# Substitutions in a nanobody against a Campylobacterota DNA-binding protein

The target is a DNA-binding protein from Campylobacterota, possibly a single domain of it: MENAKPINPKKEKDATRLTTSKLAAQLEMKTNELNKKLVLLGYLEKKNKNFYLTQEGKKAGGTTKSTGTRAYVLWDASMLEKLKEPMA

The starting nanobody, numbered sequentially rather than by an antibody scheme, is: QVQLAETGGGLVQPGGARTLSCAASESISSLKLMGWYRQAPGKPRELVAEITTKNDINYGDSLKGRFTISRDNAANTVNLQMNNLAPEDTALYYCNAFKVEGKQLFTYWGQGTQVTVSS

The two are predicted to dock like this:
Amino acid sequence: MENAKPINPKKEKDATRLTTSKLAAQLEMKTNELNKKLVLLGYLEKKNKNFYLTQEGKKAGGTTKSTGTRAYVLWDASMLEKLKEPMA
Amino acid sequence: QVQLAETGGGLVQPGGARTLSCAASESISSLKLMGWYRQAPGKPRELVAEITTKNDINYGDSLKGRFTISRDNAANTVNLQMNNLAPEDTALYYCNAFKVEGKQLFTYWGQGTQVTVSS
């Protein structure tokens, strides 16, 4: 649980955060393919049909976000750079 | 800084087989996830196969069970056995590795090796 910034209404700074599906889109991957890769890297674990952030995923820049009825993972934008393949 | 070197590419006839090897400059036991990607002219790069240090494997969707990835710890290589090759398998094949160190994730790519299936 992050400790919100009650005073500064200026947007969250520094890093653009991406859902797994938005991260996959920017990597030109299917979301399912990225989920599998993140499980193989140890950053997510699959339980039934859902994917959950691991402790290693938190260290790598993942954060779990809850919006009442759903929980999902947001990734620091640096994860995009780490996963993006270099230009050929 | 990890260097990856692909070997095993070349010309092959349809229906043929070929093994690609990726040698790493450090122990592959320290590279959490290694794999093979390919890129055909005019197409995006796609995953062929990837394998963890624990031998968990994921294959790309388009391979129809014709390709097998494996680790050879003695040779310090990750190998891709390709069977029943067809013209659509013609591509530049790249080795890729991810190294996890604490909070950091490092990504490495080889220069690629060309596989050409004549039609």

Every structure, gain, loss and tie described here is a computational estimate, not a measurement.

1. What do Phe98Asp and Val100Leu do in the nanobody's CDR3 loop? They bring a large predicted loss. Phe98 originally rests against target Lys37, Leu41 and Leu83, while Val100 only grazes target Tyr43. The variant cannot be placed reliably. Burying a carboxylate beside leucines is probably costly, though the two substitutions are not tested separately.

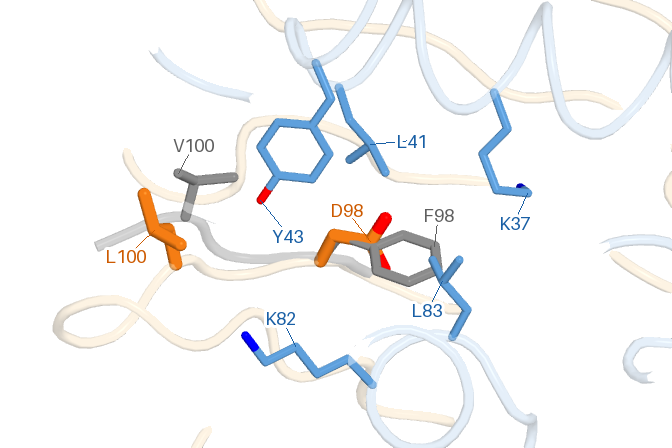
Phe98Asp and Val100Leu are overlaid on the earlier pose, with old side chains gray, new ones orange, and target Lys37, Leu41, Tyr43 and Leu83 blue. Throughout, dashed lines are the polar contacts of just the one model drawn; the text goes by what most predictions agree on, which may be fewer bonds.

2. How does Thr52Phe in CDR2 fare alongside Phe98Pro? The pair ranks far lower than the starting design, and no dependable binding arrangement emerges. Thr52 normally lies against target Leu40, where a phenyl ring may be too bulky. Proline, meanwhile, removes the aromatic ring at position 98 and could distort the CDR3 backbone.

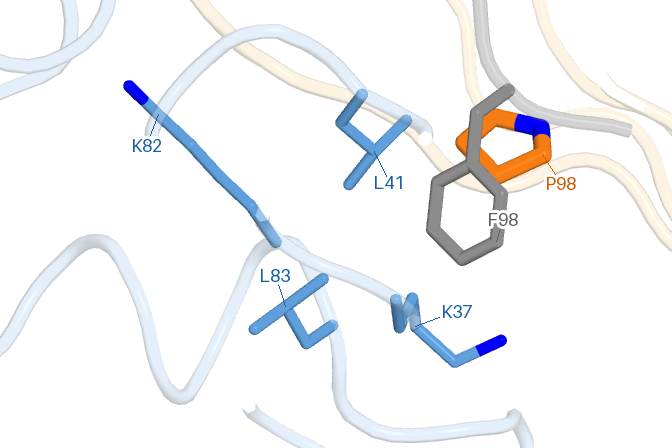
Phe98Pro is laid onto the earlier pose beside target Lys37, Leu41, Lys82 and Leu83.

3. What if CDR3 takes Phe98Tyr and Leu105Lys? This variant is predicted to bind far worse, and its position on the target is uncertain. In the incumbent, still the starting design, Leu105 nestles among target Leu41, Lys82 and Leu83. A lysine would bring charge to a greasy patch beside another lysine, although the new hydroxyl at position 98 could also contribute.

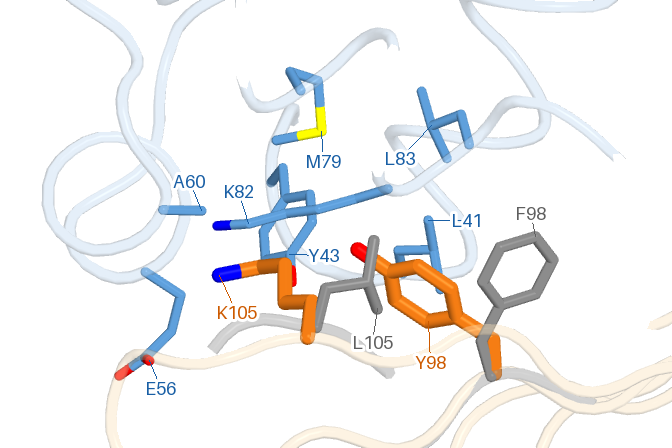
Leu105Lys and Phe98Tyr appear on the earlier pose with target Leu41, Tyr43, Lys82 and Leu83.

4. Where do Asp56Gln and Asn58Tyr, both in CDR2, leave the design? It ranks lower. Position 56 only brushes target Leu40 with either side chain. Tyr58 leans on target Glu33 and Lys36, whereas asparagine merely skims Lys36 and Leu40. In the binder's framework, Leu47 now meets Glu33, and Asp61 is no longer near that like charge. These apparently helpful changes do not explain the loss.

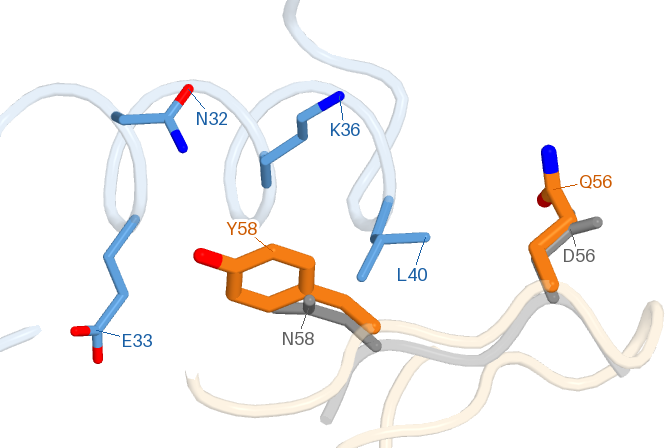
Asn58Tyr and Asp56Gln are shown with target Asn32, Glu33, Lys36 and Leu40.

5. What does Thr52Asn do alone? It gives a predicted gain and becomes the incumbent. Asn52 keeps threonine's contact with target Leu40 and adds a hydrogen bond to that residue's backbone. Binder Asp56 also settles against Leu40, and the like-charge approach of binder Asp61 to target Glu33 disappears. The amide plausibly has the reach for a bond that the shorter threonine misses.

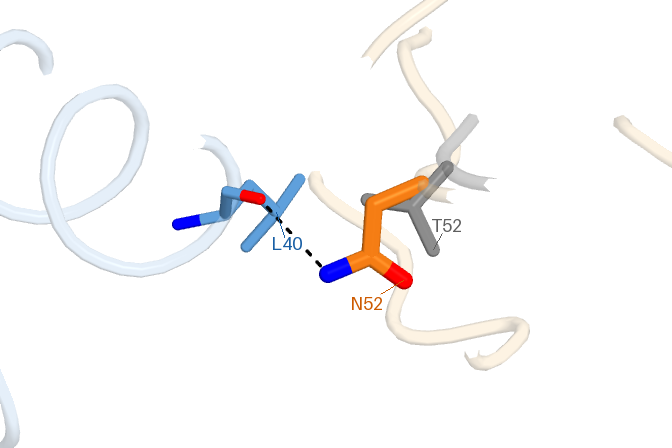
Thr52Asn is shown beside target Leu40.

6. How does the new incumbent respond to Leu33Asp in CDR1 with Asp56Val? The result is far inferior by the score, and the nanobody sits differently on the target. Leu33 spans target Leu40 and Leu41, but Asp33 retains only Leu40. Val56 loses aspartate's contact with Leu40 and finds no stable partner. Poorer coverage of these leucines is a likely cause, with either substitution potentially responsible.

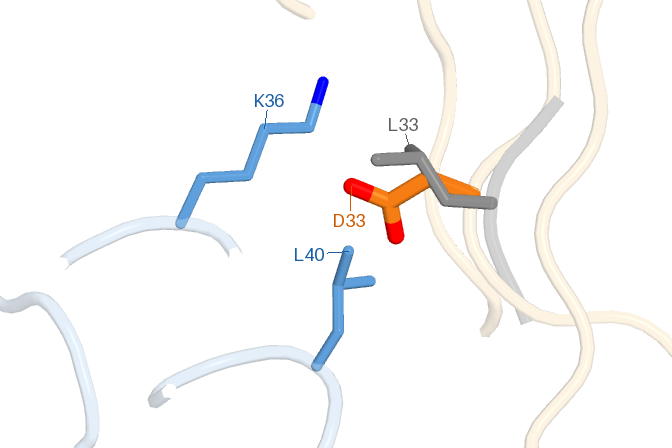
Leu33Asp is shown near target Lys36 and Leu40, with the old binder laid onto the new pose.

7. What follows from Asn52Asp together with Thr107Val in CDR3? A large predicted loss follows, with no trustworthy model of the complex. The incumbent's Asn52 and Thr107 hydrogen-bond to the target backbone at Leu40 and Lys82, respectively. Both replacements roughly preserve shape but remove a side-chain hydrogen-bond donor, suggesting that shape alone is insufficient at one or both sites.

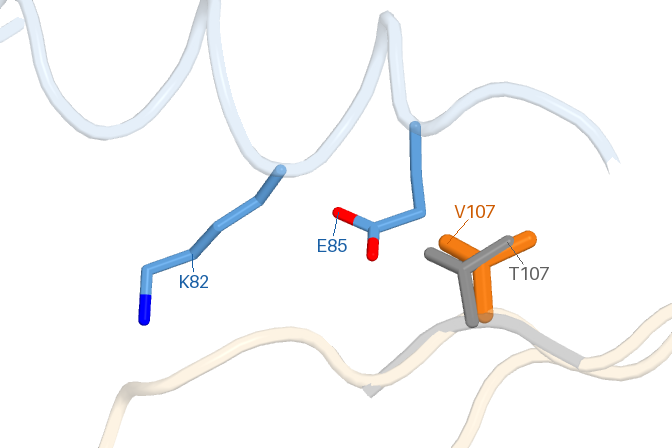
Thr107Val is overlaid on the earlier pose near target Lys82 and Glu85.

8. And Lys32Leu in CDR1, combined with Asn52Tyr? The combination ranks far lower, and its binding mode is unresolved. Binder Lys32 lies along target Leu41, a contact that the shorter, branched leucine may not reproduce. Tyrosine is also unlikely to fit where the compact Asn52 bonds to the backbone of target Leu40.

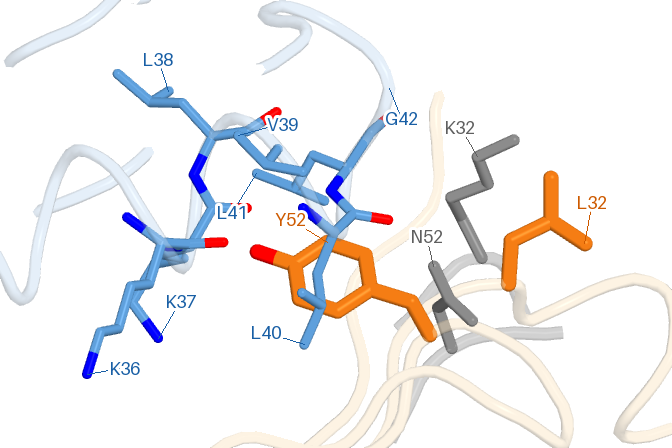
Asn52Tyr and Lys32Leu are placed on the earlier pose along target residues Lys36 through Gly42.

9. What is the effect of Asn58Leu with the CDR3 substitution Lys99Arg? The variant is predicted to bind worse. Leu58 touches target Lys36 just as asparagine does, and neither residue at position 99 engages the target consistently. Elsewhere, binder Leu33 and Phe98 gain contact with target Lys37, while binder Glu50 loses its packing against target Leu40. This reshuffling offers no clear explanation.

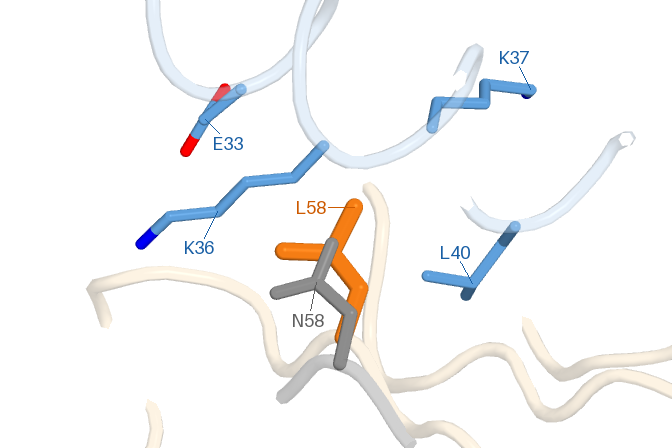
Asn58Leu is shown with target Glu33, Lys36, Lys37 and Leu40.

10. How do Asp56Phe and Leu105Glu compare with the incumbent? They are far inferior by the score. Glu105 forms a hydrogen bond with target Tyr43 and a salt bridge with target Lys82, but gives up leucine's contact with Leu41. Phe56 scarcely reaches target Leu40, and binder Asp61 again approaches target Glu33. The new polar bonds may not repay the lost packing and the cost of stripping water from glutamate.

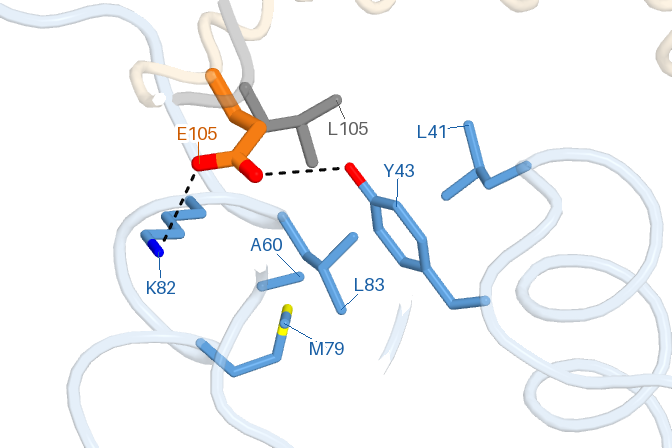
Leu105Glu is shown among target Leu41, Tyr43, Met79, Lys82 and Leu83.

11. What happens with Leu33Ile and Leu105Ala? The predicted loss is large, and the nanobody has no convincing placement. Both original leucines touch target Leu41, with Leu33 also reaching Leu40 and Leu105 reaching Lys82. Isoleucine branches closer to the backbone and alanine is much shorter, so fit seems to matter as well as hydrophobicity.

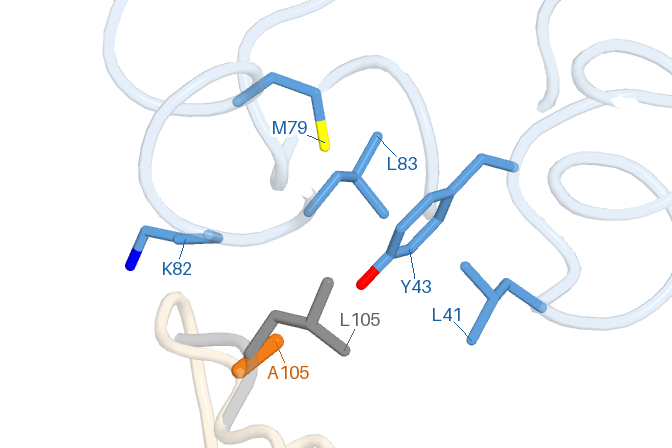
Leu105Ala is laid onto the earlier pose near target Leu41, Tyr43, Met79, Lys82 and Leu83.

12. Where does Phe98Tyr rank by itself? It comes out about level, so the incumbent stays. Either ring rests against target Leu41 and Leu83, and the hydroxyl appears to be tolerated without adding anything. This points toward Leu105Lys as the main problem in step 3, although that variant also lacks Asn52.

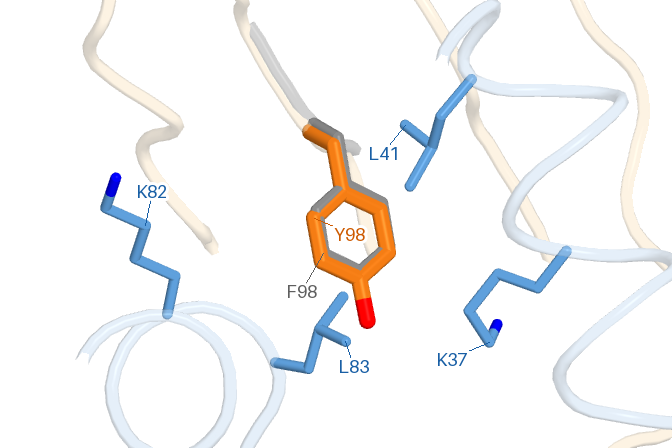
Phe98Tyr is shown with target Lys37, Leu41, Lys82 and Leu83.

13. What comes of pairing Asn52Leu with Thr107His? Binding is predicted to be far worse, with no reliable geometry to inspect. Leucine's side chain cannot reproduce asparagine's hydrogen bond to the backbone of target Leu40. Histidine can form hydrogen bonds, but its ring may be poorly positioned to replace threonine's bond to the backbone of target Lys82.

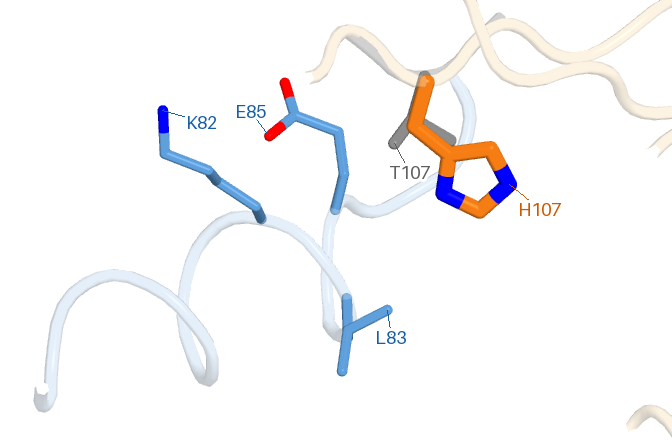
Thr107His appears on the earlier pose beside target Lys82, Leu83 and Glu85.

14. How does Phe98Tyr behave when Leu33Met accompanies it? The design ranks far lower and adopts another pose. Both new residues lie against target Lys36 and Leu40, leaving Leu41, and position 98 also leaves Leu83. Since Phe98Tyr alone is roughly neutral on this incumbent, methionine, or its combination with tyrosine, is the likely cause.

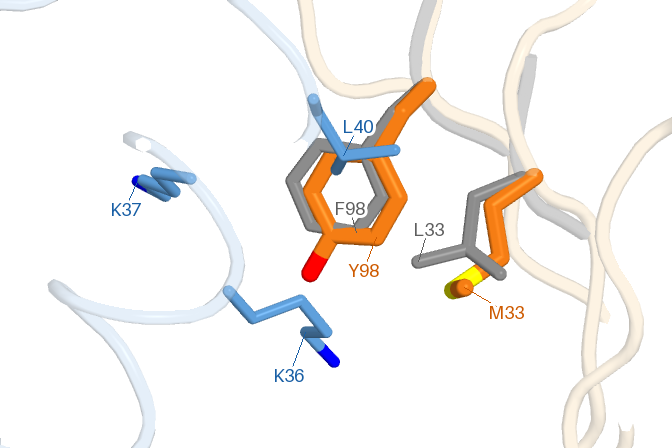
Phe98Tyr and Leu33Met are shown with target Lys36, Lys37 and Leu40, the old binder overlaid on the new pose.

15. What do Asn58Arg and Val100Ile do together? They rank higher, and both are carried forward. Arg58 keeps the contact with target Lys36 and adds a salt bridge to Glu33, while Ile100 turns a glancing contact with target Tyr43 into real packing. Either could drive the gain, which comes despite drawbacks. Arg58 sits near positive target Lys37, binder Asp61 trades a salt bridge with target Lys30 for proximity to Glu33, and binder Leu105 slips off target Leu41.

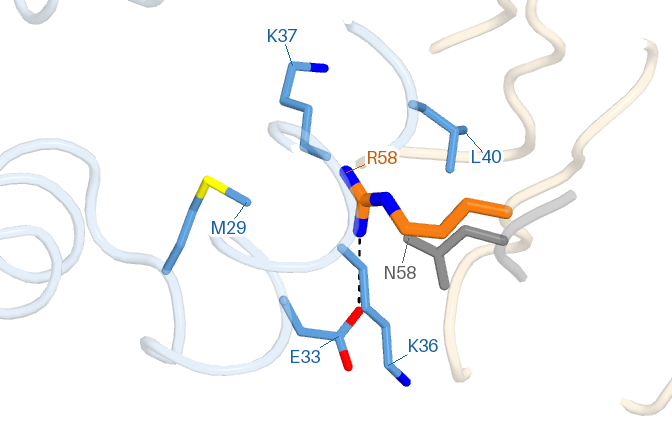
Asn58Arg is shown with target Met29, Glu33, Lys36, Lys37 and Leu40.

16. What about Leu105Tyr on its own? It produces a large predicted loss. The incumbent's Leu105 sits against target Lys82, whereas the variant cannot be positioned with confidence. Here the effect belongs to position 105 alone. Together with the lysine, glutamate and alanine variants, it suggests a site suited to a medium-sized aliphatic side chain.

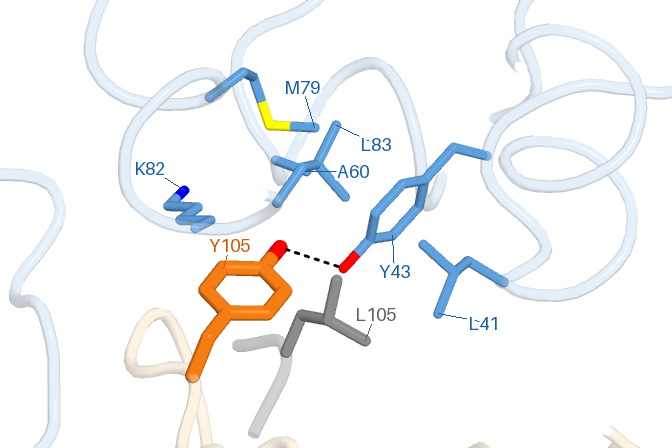
Leu105Tyr is shown among target Leu41, Tyr43, Met79, Lys82 and Leu83.

17. How do Lys32Arg and Thr107Asn fare? The pair is superior by the score and is kept. Arg32 preserves the contact with target Leu41, adding a hydrogen bond to its backbone and a salt bridge to target Glu56. Asn107 bonds to the target backbone at Lys84 as well as Lys82, and binder Leu105 regains Leu41. Both new side chains offer extra hydrogen-bond donors, which may explain the gain, though neither is tested alone.

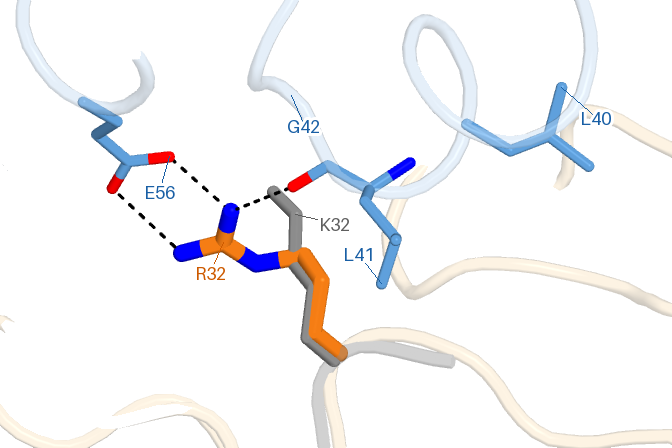
Lys32Arg is shown with target Leu40, Leu41, Gly42 and Glu56.

The best design overall carries Lys32Arg, Thr52Asn, Asn58Arg, Val100Ile and Thr107Asn, and ranks far higher than the start: QVQLAETGGGLVQPGGARTLSCAASESISSLRLMGWYRQAPGKPRELVAEINTKNDIRYGDSLKGRFTISRDNAANTVNLQMNNLAPEDTALYYCNAFKIEGKQLFNYWGQGTQVTVSS

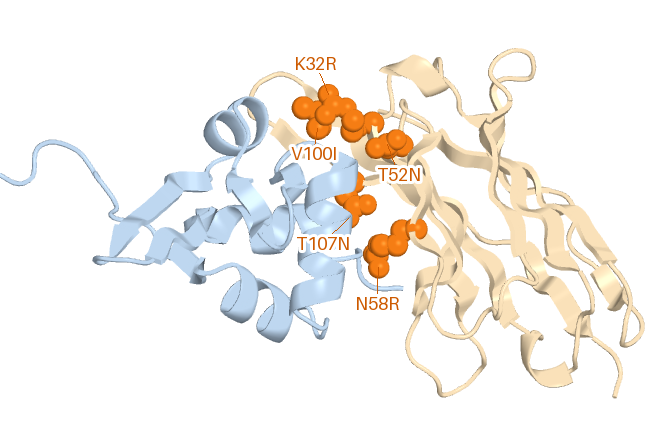
The whole final complex shows the target in pale blue, the binder in pale orange, and side chains that differ from the start as orange spheres.

The predictions favor a binder that covers target Leu40, Leu41, Tyr43 and Leu83 with closely fitting nonpolar side chains. Here that means leucines at binder positions 33 and 105, phenylalanine or tyrosine at 98, and isoleucine at 100.

Around this core, they favor hydrogen bonds to the target backbone from Asn52, Arg32 and Asn107, with only Asn52's benefit shown in isolation. Complementary charges complete the modelled interface: binder Arg32, Arg58, Glu50 and Arg45 pair with target Glu56, Glu33, Lys37 and Glu85, respectively. The unchanged framework also supplies Tyr37, which hydrogen-bonds to target Lys37, and Trp109, which rests against target Glu85 and Pro86.

The predictions argue against putting charge in the nonpolar core, reshaping either core leucine, or placing bulky or non-donating side chains at binder positions 52 and 107. Most of these warnings come from paired substitutions, so the firmest is against tyrosine at 105.